The target was GCN5-related N-acetyltransferase 10 (GNAT10), a chloroplast protein from Arabidopsis thaliana.

Target sequence: CASTESLTSLTQNNAAEIELKYLVSQHGWDVRRLNRDDEDEIRRVSLVQAEAFHIPLALFDDFFFMFFQAEVLSALLYKLKNSPPDRYACLVAEQTSETETLSSSSVVGVVDVTAQTESSVLRYFPGVEEYLYVSGLAVSKSQRRKKMASTLLKACDVLCYLWGFKLLALRAYEDDAAARNLYSNAGYSVVETDPLWTSTWIGRKRRVLMSKRFS

Starting minibinder: DPEAQALAWEALRLLSEGEFWWAKEKLDEAIKINPENAQVYLRYGLILMIKGRHDEAVRAFERAVEVAPTDPVAKSALEIAKMLKE

Predicted structure:
Amino acid sequence: CASTESLTSLTQNNAAEIELKYLVSQHGWDVRRLNRDDEDEIRRVSLVQAEAFHIPLALFDDFFFMFFQAEVLSALLYKLKNSPPDRYACLVAEQTSETETLSSSSVVGVVDVTAQTESSVLRYFPGVEEYLYVSGLAVSKSQRRKKMASTLLKACDVLCYLWGFKLLALRAYEDDAAARNLYSNAGYSVVETDPLWTSTWIGRKRRVLMSKRFS
Amino acid sequence: DPEAQALAWEALRLLSEGEFWWAKEKLDEAIKINPENAQVYLRYGLILMIKGRHDEAVRAFERAVEVAPTDPVAKSALEIAKMLKE
């Protein structure tokens, strides 16, 4: 029947496309995996990641920022080298463009997804042995759009399904209402808030563990 | 030293994720195991600079220079941190 053929074709096409192309394309944003063979893209991604922290440095902030970016790059390279491809992904977002897809589209958003087994999360989910942890959601200030972040989070959902996980988890700062609303609108729910007594530094902010479950 | 290397990697990962408190804890452990690793002191000082703890950062960078006197990153980090402390 026509409906059976359409479903089969869509399923086969989606699997092939996910291996080679974009995981999600919506709202003018394309999300795919970082190209591990492209050194310029890896450096660009590390810059986007480092800029997201808005490090408040005084004079000579270029030195300590470059120092921090180099450490971020080192961590990214280590993860790309030492992680199986179905247990770690760095997802990158770029603006949709037919012409620029063939030329030099620029990465403007990123998020990391990592398979984890940390007891600090698993103790809230009996019967779950591992989950995908979402971290490092960062969008370039020059391309700051809410739809880019939501598209990145949708791509995390796609990976969760493709890799066979039932649970996504992340942490957001308790006082970051914009981030918490973003995650809530993406289907994440609050699980637990870090206790204040675990801080060893003045000004350390509490985090909220949030999760998204799939049946 | 495999144990110290594992702690150093955990600290680097946590630092790259912005988990500065946890990264500092791992670096503290790494220092106890191997106090002669300049990169550990450099990362420790970087975290302290990010958190605005300039006096402590200078001490960490001084230790990095003691361990690796010819490391240009350690020397520059110490010099700049001293200027910002003022």

All structures and outcomes described here were computed, so they are plausible predictions that no measurement has confirmed.

Round 1 changed the binder's Ser76 to Trp, in helix 5, and the variant was predicted to bind far more weakly than the start. Serine had rested against the target's Phe63, but with tryptophan the binder could no longer be placed reliably. The large ring probably did not fit.

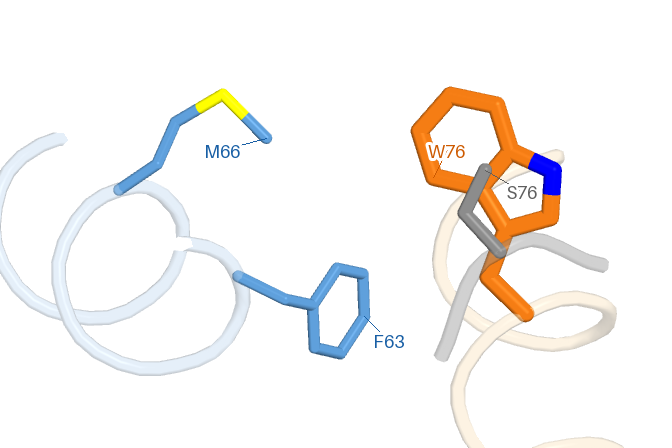
Ser76 to Trp near the target's Phe63 and Met66, with the old side chain gray, the new one orange and target residues blue. Each close-up shows one of several predicted models, with close polar atoms joined by dashes; a bond that most other predictions lack is treated as absent in the text.

Round 2 tried Ser76 to Ile, which was expected to make little difference. Isoleucine kept the contact with the target's Phe63, suggesting that the position had room for a moderately larger side chain but gained nothing from it. The starting design remained the current lead.

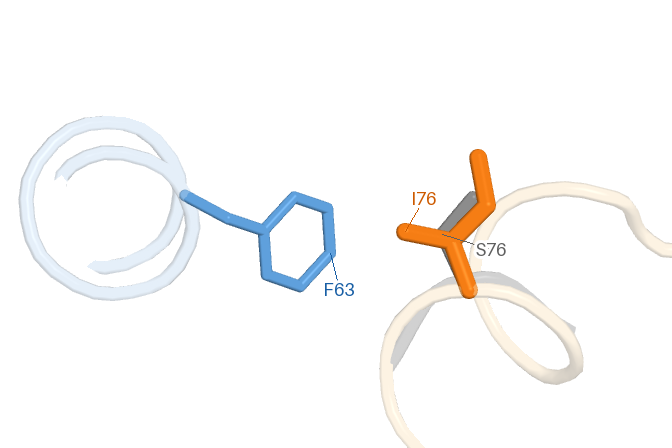
Ser76 to Ile beside the target's Phe63.

In round 3, Ile80 to Phe, also in helix 5, gave a design predicted to bind more tightly. Isoleucine had touched the target's Phe63 and Phe64, and phenylalanine kept both while reaching Phe60. An aromatic ring likely filled this cluster of rings more completely. The variant became the current lead.

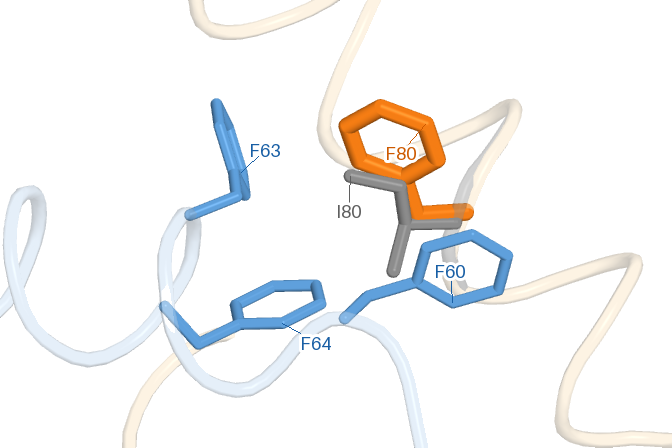
Ile80 to Phe among the target's Phe60, Phe63 and Phe64.

Round 4 changed Arg43 to Tyr in helix 3, an edit expected to hurt badly. Arginine had lain against the target's Glu71 and formed a salt bridge with it. Tyrosine cannot supply that positive charge, which may be why no dependable bound structure emerged. The edit was dropped.

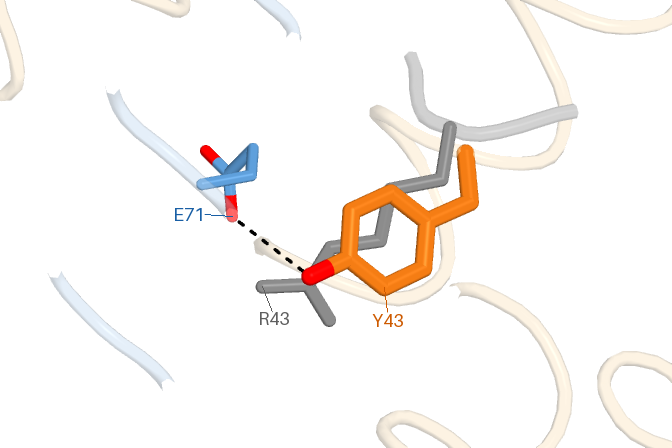
Arg43 to Tyr next to the target's Glu71.

Round 5 paired Glu17 to Thr in helix 1 with Glu25 to Arg in helix 2. The result was expected to be a weaker binder and was set aside. Threonine removed a negative charge near the target's Asp112 but lost a hydrogen bond to its Ser135. Arginine touched the target's Trp197, whereas glutamate had made a salt bridge with its Arg204. Either lost polar contact could have contributed.

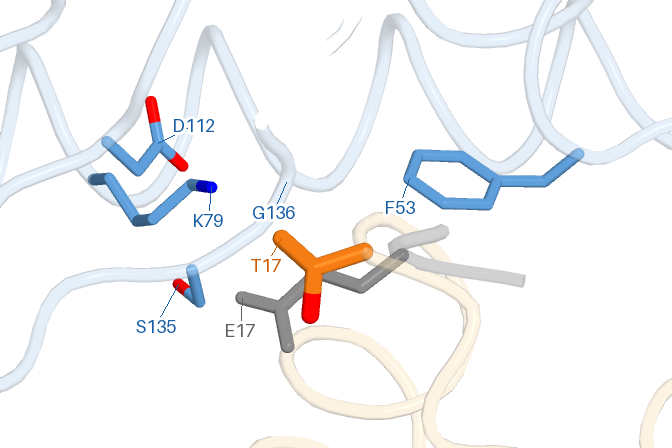
Glu17 to Thr with the target's Phe53, Lys79, Asp112, Ser135 and Gly136.

Round 6 combined Ile50 to Asp in helix 3 with Phe80 to Ile in helix 5. By the model, this design was far less likely to bind, and neither edit was kept. Its placement on the target was uncertain. Besides undoing round 3, it put a charge where isoleucine had nestled against the target's Ile55 and Phe68. Burying aspartate among such oily side chains was probably costly.

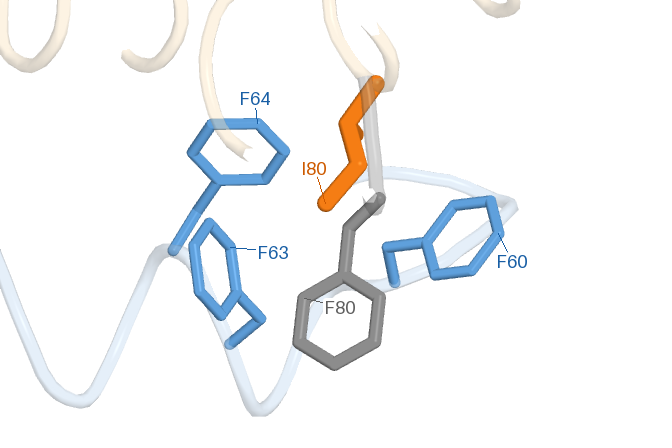
Phe80 to Ile facing the target's Phe60, Phe63 and Phe64.

Round 7 made Glu25 to Asp in helix 2 and Ile50 to Met in helix 3, and the pair was expected to help. Aspartate preserved the salt bridge with the target's Arg204. Methionine stayed against the target's Ile55 and Phe68 and extended to His54, while the binder's Phe20 and Met49 picked up contacts with target residues Ile55 and Leu57, respectively. Fuller coverage of that loop was a plausible cause, though neither edit was tested alone. Both joined Phe80 in the current lead.

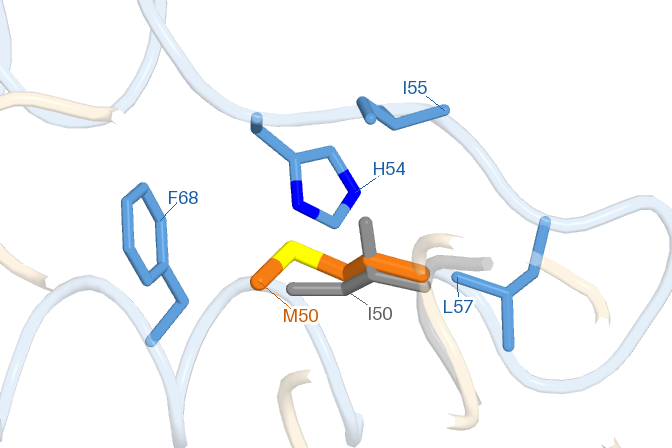
Ile50 to Met with the target's His54, Ile55, Leu57 and Phe68.

In round 8, Lys24 to Leu in helix 2 came with Leu46 to Met in helix 3, and binding was predicted to be much weaker. Neither side chain at position 24 held a consistent contact, and methionine met the target's Phe67 and Phe68 just as leucine had. Among other shifts, the binder's Glu19 lost a hydrogen bond to the target's Tyr173, but the contacts did not clearly explain so large a drop. The current lead stood.

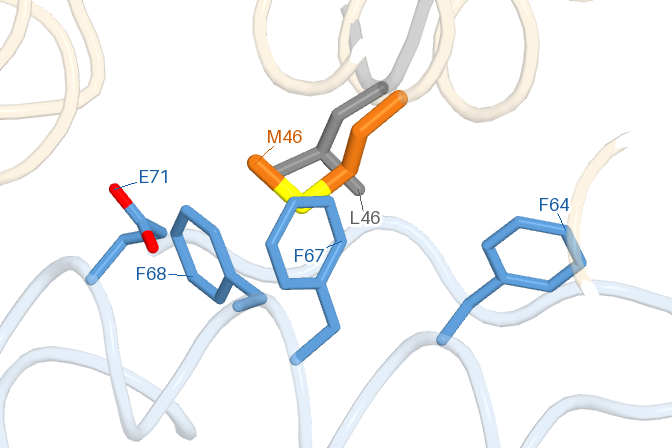
Leu46 to Met near the target's Phe64, Phe67, Phe68 and Glu71.

Round 9 introduced Glu19 to Ile, in the loop after helix 1, and Lys51 to Tyr, in helix 3. Together they were expected to hurt severely and were discarded. Glutamate had hydrogen-bonded to the target's Tyr173 and paired with its Arg207, while lysine had only grazed its Ile55. Losing the glutamate seemed the likelier cause, though the variant gave no trustworthy complex to inspect.

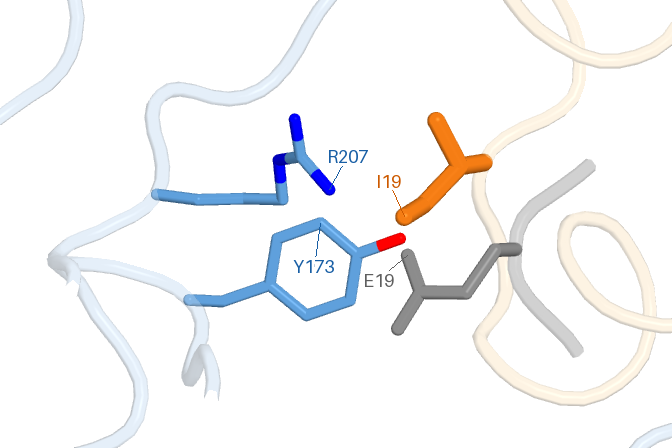
Glu19 to Ile beside the target's Tyr173 and Arg207.

Round 10 tested Lys24 to Phe in helix 2 with Val73 to Tyr in helix 5. This was expected to be a far weaker binder, so the current lead held. Lysine had lacked a regular partner, and valine had sat against the target's Phe67. The model found no convincing arrangement with the new rings, either of which might have crowded the interface.

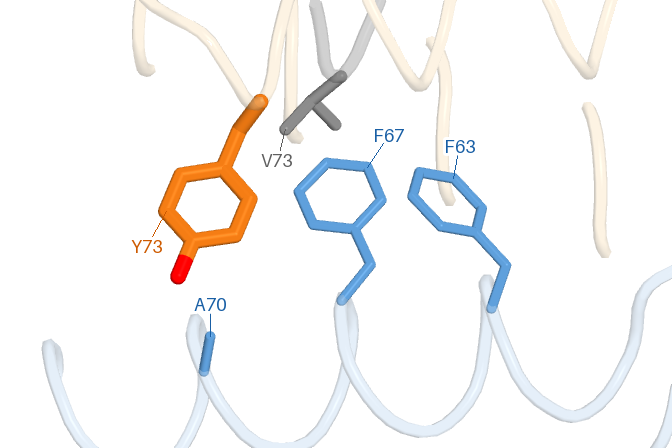
Val73 to Tyr with the target's Phe63, Phe67 and Ala70.

Round 11 changed Trp22 to Glu and Lys24 to Leu, both in helix 2. The design was predicted to bind slightly more tightly and became the current lead. Tryptophan had leaned on the target's Arg204 and Arg207, and glutamate formed salt bridges with both, although the target's nearby Asp194 may have offset some of that attraction. Leucine, unlike lysine, settled against the target's Trp201, as did the binder's Leu48 and Arg53. Neither edit could be credited alone, but Leu24 was tolerated here, hinting that Met46 had been the trouble in round 8.

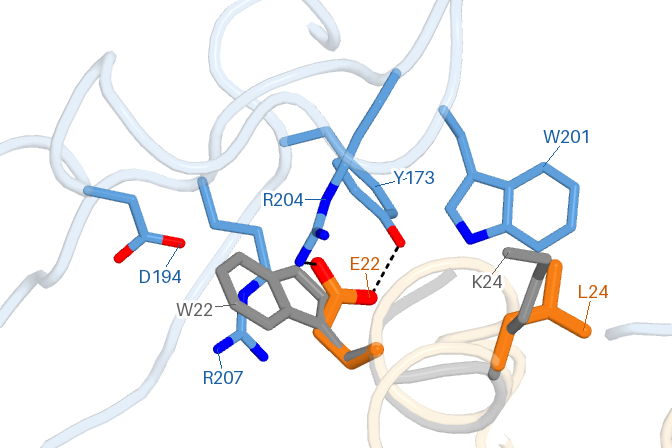
Trp22 to Glu and Lys24 to Leu with the target's Tyr173, Asp194, Trp201, Arg204 and Arg207.

In round 12, Asp28 to Arg in helix 2 left predicted binding about the same. Aspartate had only brushed the target's Trp201, and arginine lay more fully against it. However, the binder's Leu48 lost its contact with that ring, so the effects may have cancelled. The edit was not carried forward.

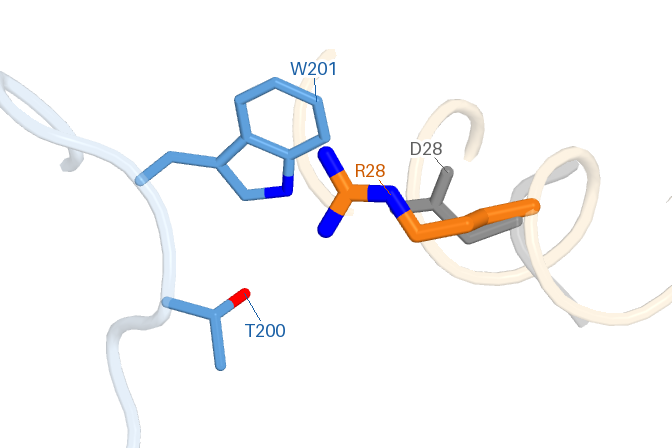
Asp28 to Arg near the target's Thr200 and Trp201.

Round 13 tried Asp25 to Trp in helix 2, which was expected neither to help nor to hurt. The salt bridge with the target's Arg204 gave way to contacts with its Ser199, Thr200 and Trp201, while the binder's Leu24 and Leu48 came off Trp201. New packing apparently balanced the losses, and the current lead was unchanged.

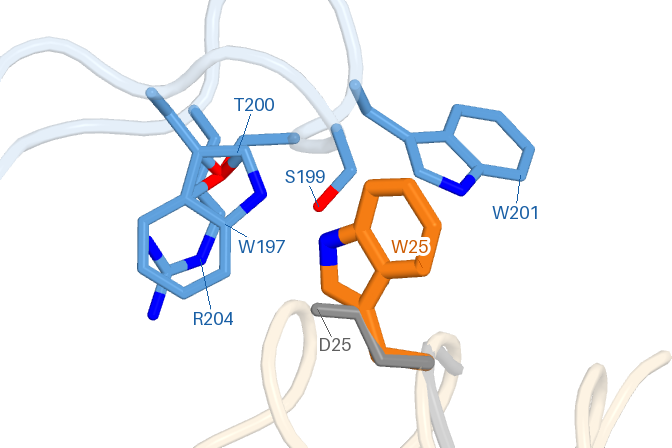
Asp25 to Trp with the target's Trp197, Ser199, Thr200, Trp201 and Arg204.

Round 14 combined Asp25 to Leu in helix 2 with Met49 to Gln in helix 3. By the model, the variant was about as likely to bind as the current lead, and it was not adopted. Leucine gave up the salt bridge and scarcely reached the target's Arg204, while glutamine kept methionine's contacts with its Leu57 and Phe64. This again suggested that the salt bridge at position 25 was dispensable in this design.

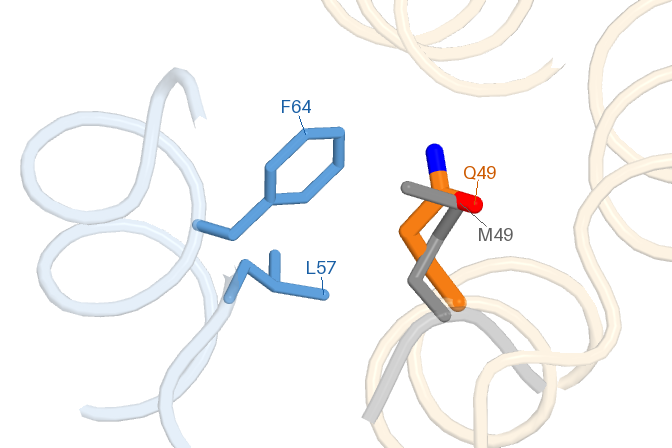
Met49 to Gln beside the target's Leu57 and Phe64.

The best design of the series was the one from round 11, predicted to bind far more tightly than the start and modelled with a confident interface. It carried Trp22 to Glu, Lys24 to Leu, Glu25 to Asp, Ile50 to Met and Ile80 to Phe.

Final sequence: DPEAQALAWEALRLLSEGEFWEALDKLDEAIKINPENAQVYLRYGLILMMKGRHDEAVRAFERAVEVAPTDPVAKSALEFAKMLKE

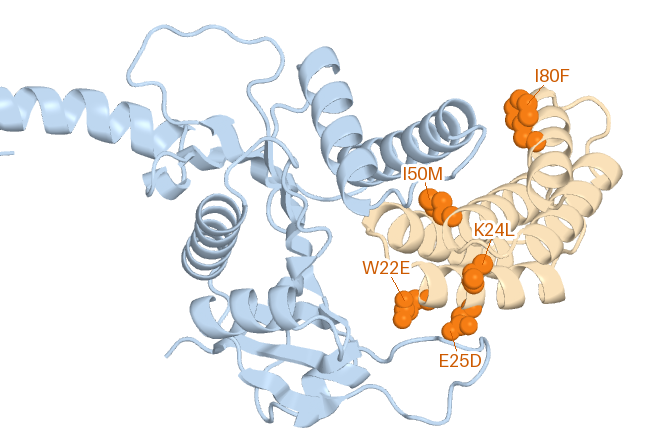
The whole final complex, with the target pale blue, the binder pale orange and side chains that differ from the start as orange spheres.

Overall, the predictions favored a binder that covered the target's Phe60, Phe63, Phe64, Phe67 and Phe68 with well-fitted hydrophobic side chains. On the binder, that meant an aromatic ring at position 80, with methionine at 50, leucine at 46 and a compact valine at 73. The binder's Trp9, Leu12 and Leu15 extended the packing along the target's helix, and its Trp21, Leu24 and Leu48 gathered around the target's Trp201.

Around that surface, the predictions favored complementary charges: the binder's Arg43 facing the target's Glu71, and glutamates at binder positions 19 and 22 facing the target's patch of Tyr173, Arg204 and Arg207. Binder positions 25, 28 and 49 accepted some variety. The clearest things to avoid were a very bulky ring at 76 and tyrosine in place of Arg43. On the less direct evidence of paired edits, the model also disfavored an acid at 50, a hydrophobic residue at 19, methionine at 46 and a large aromatic at 73.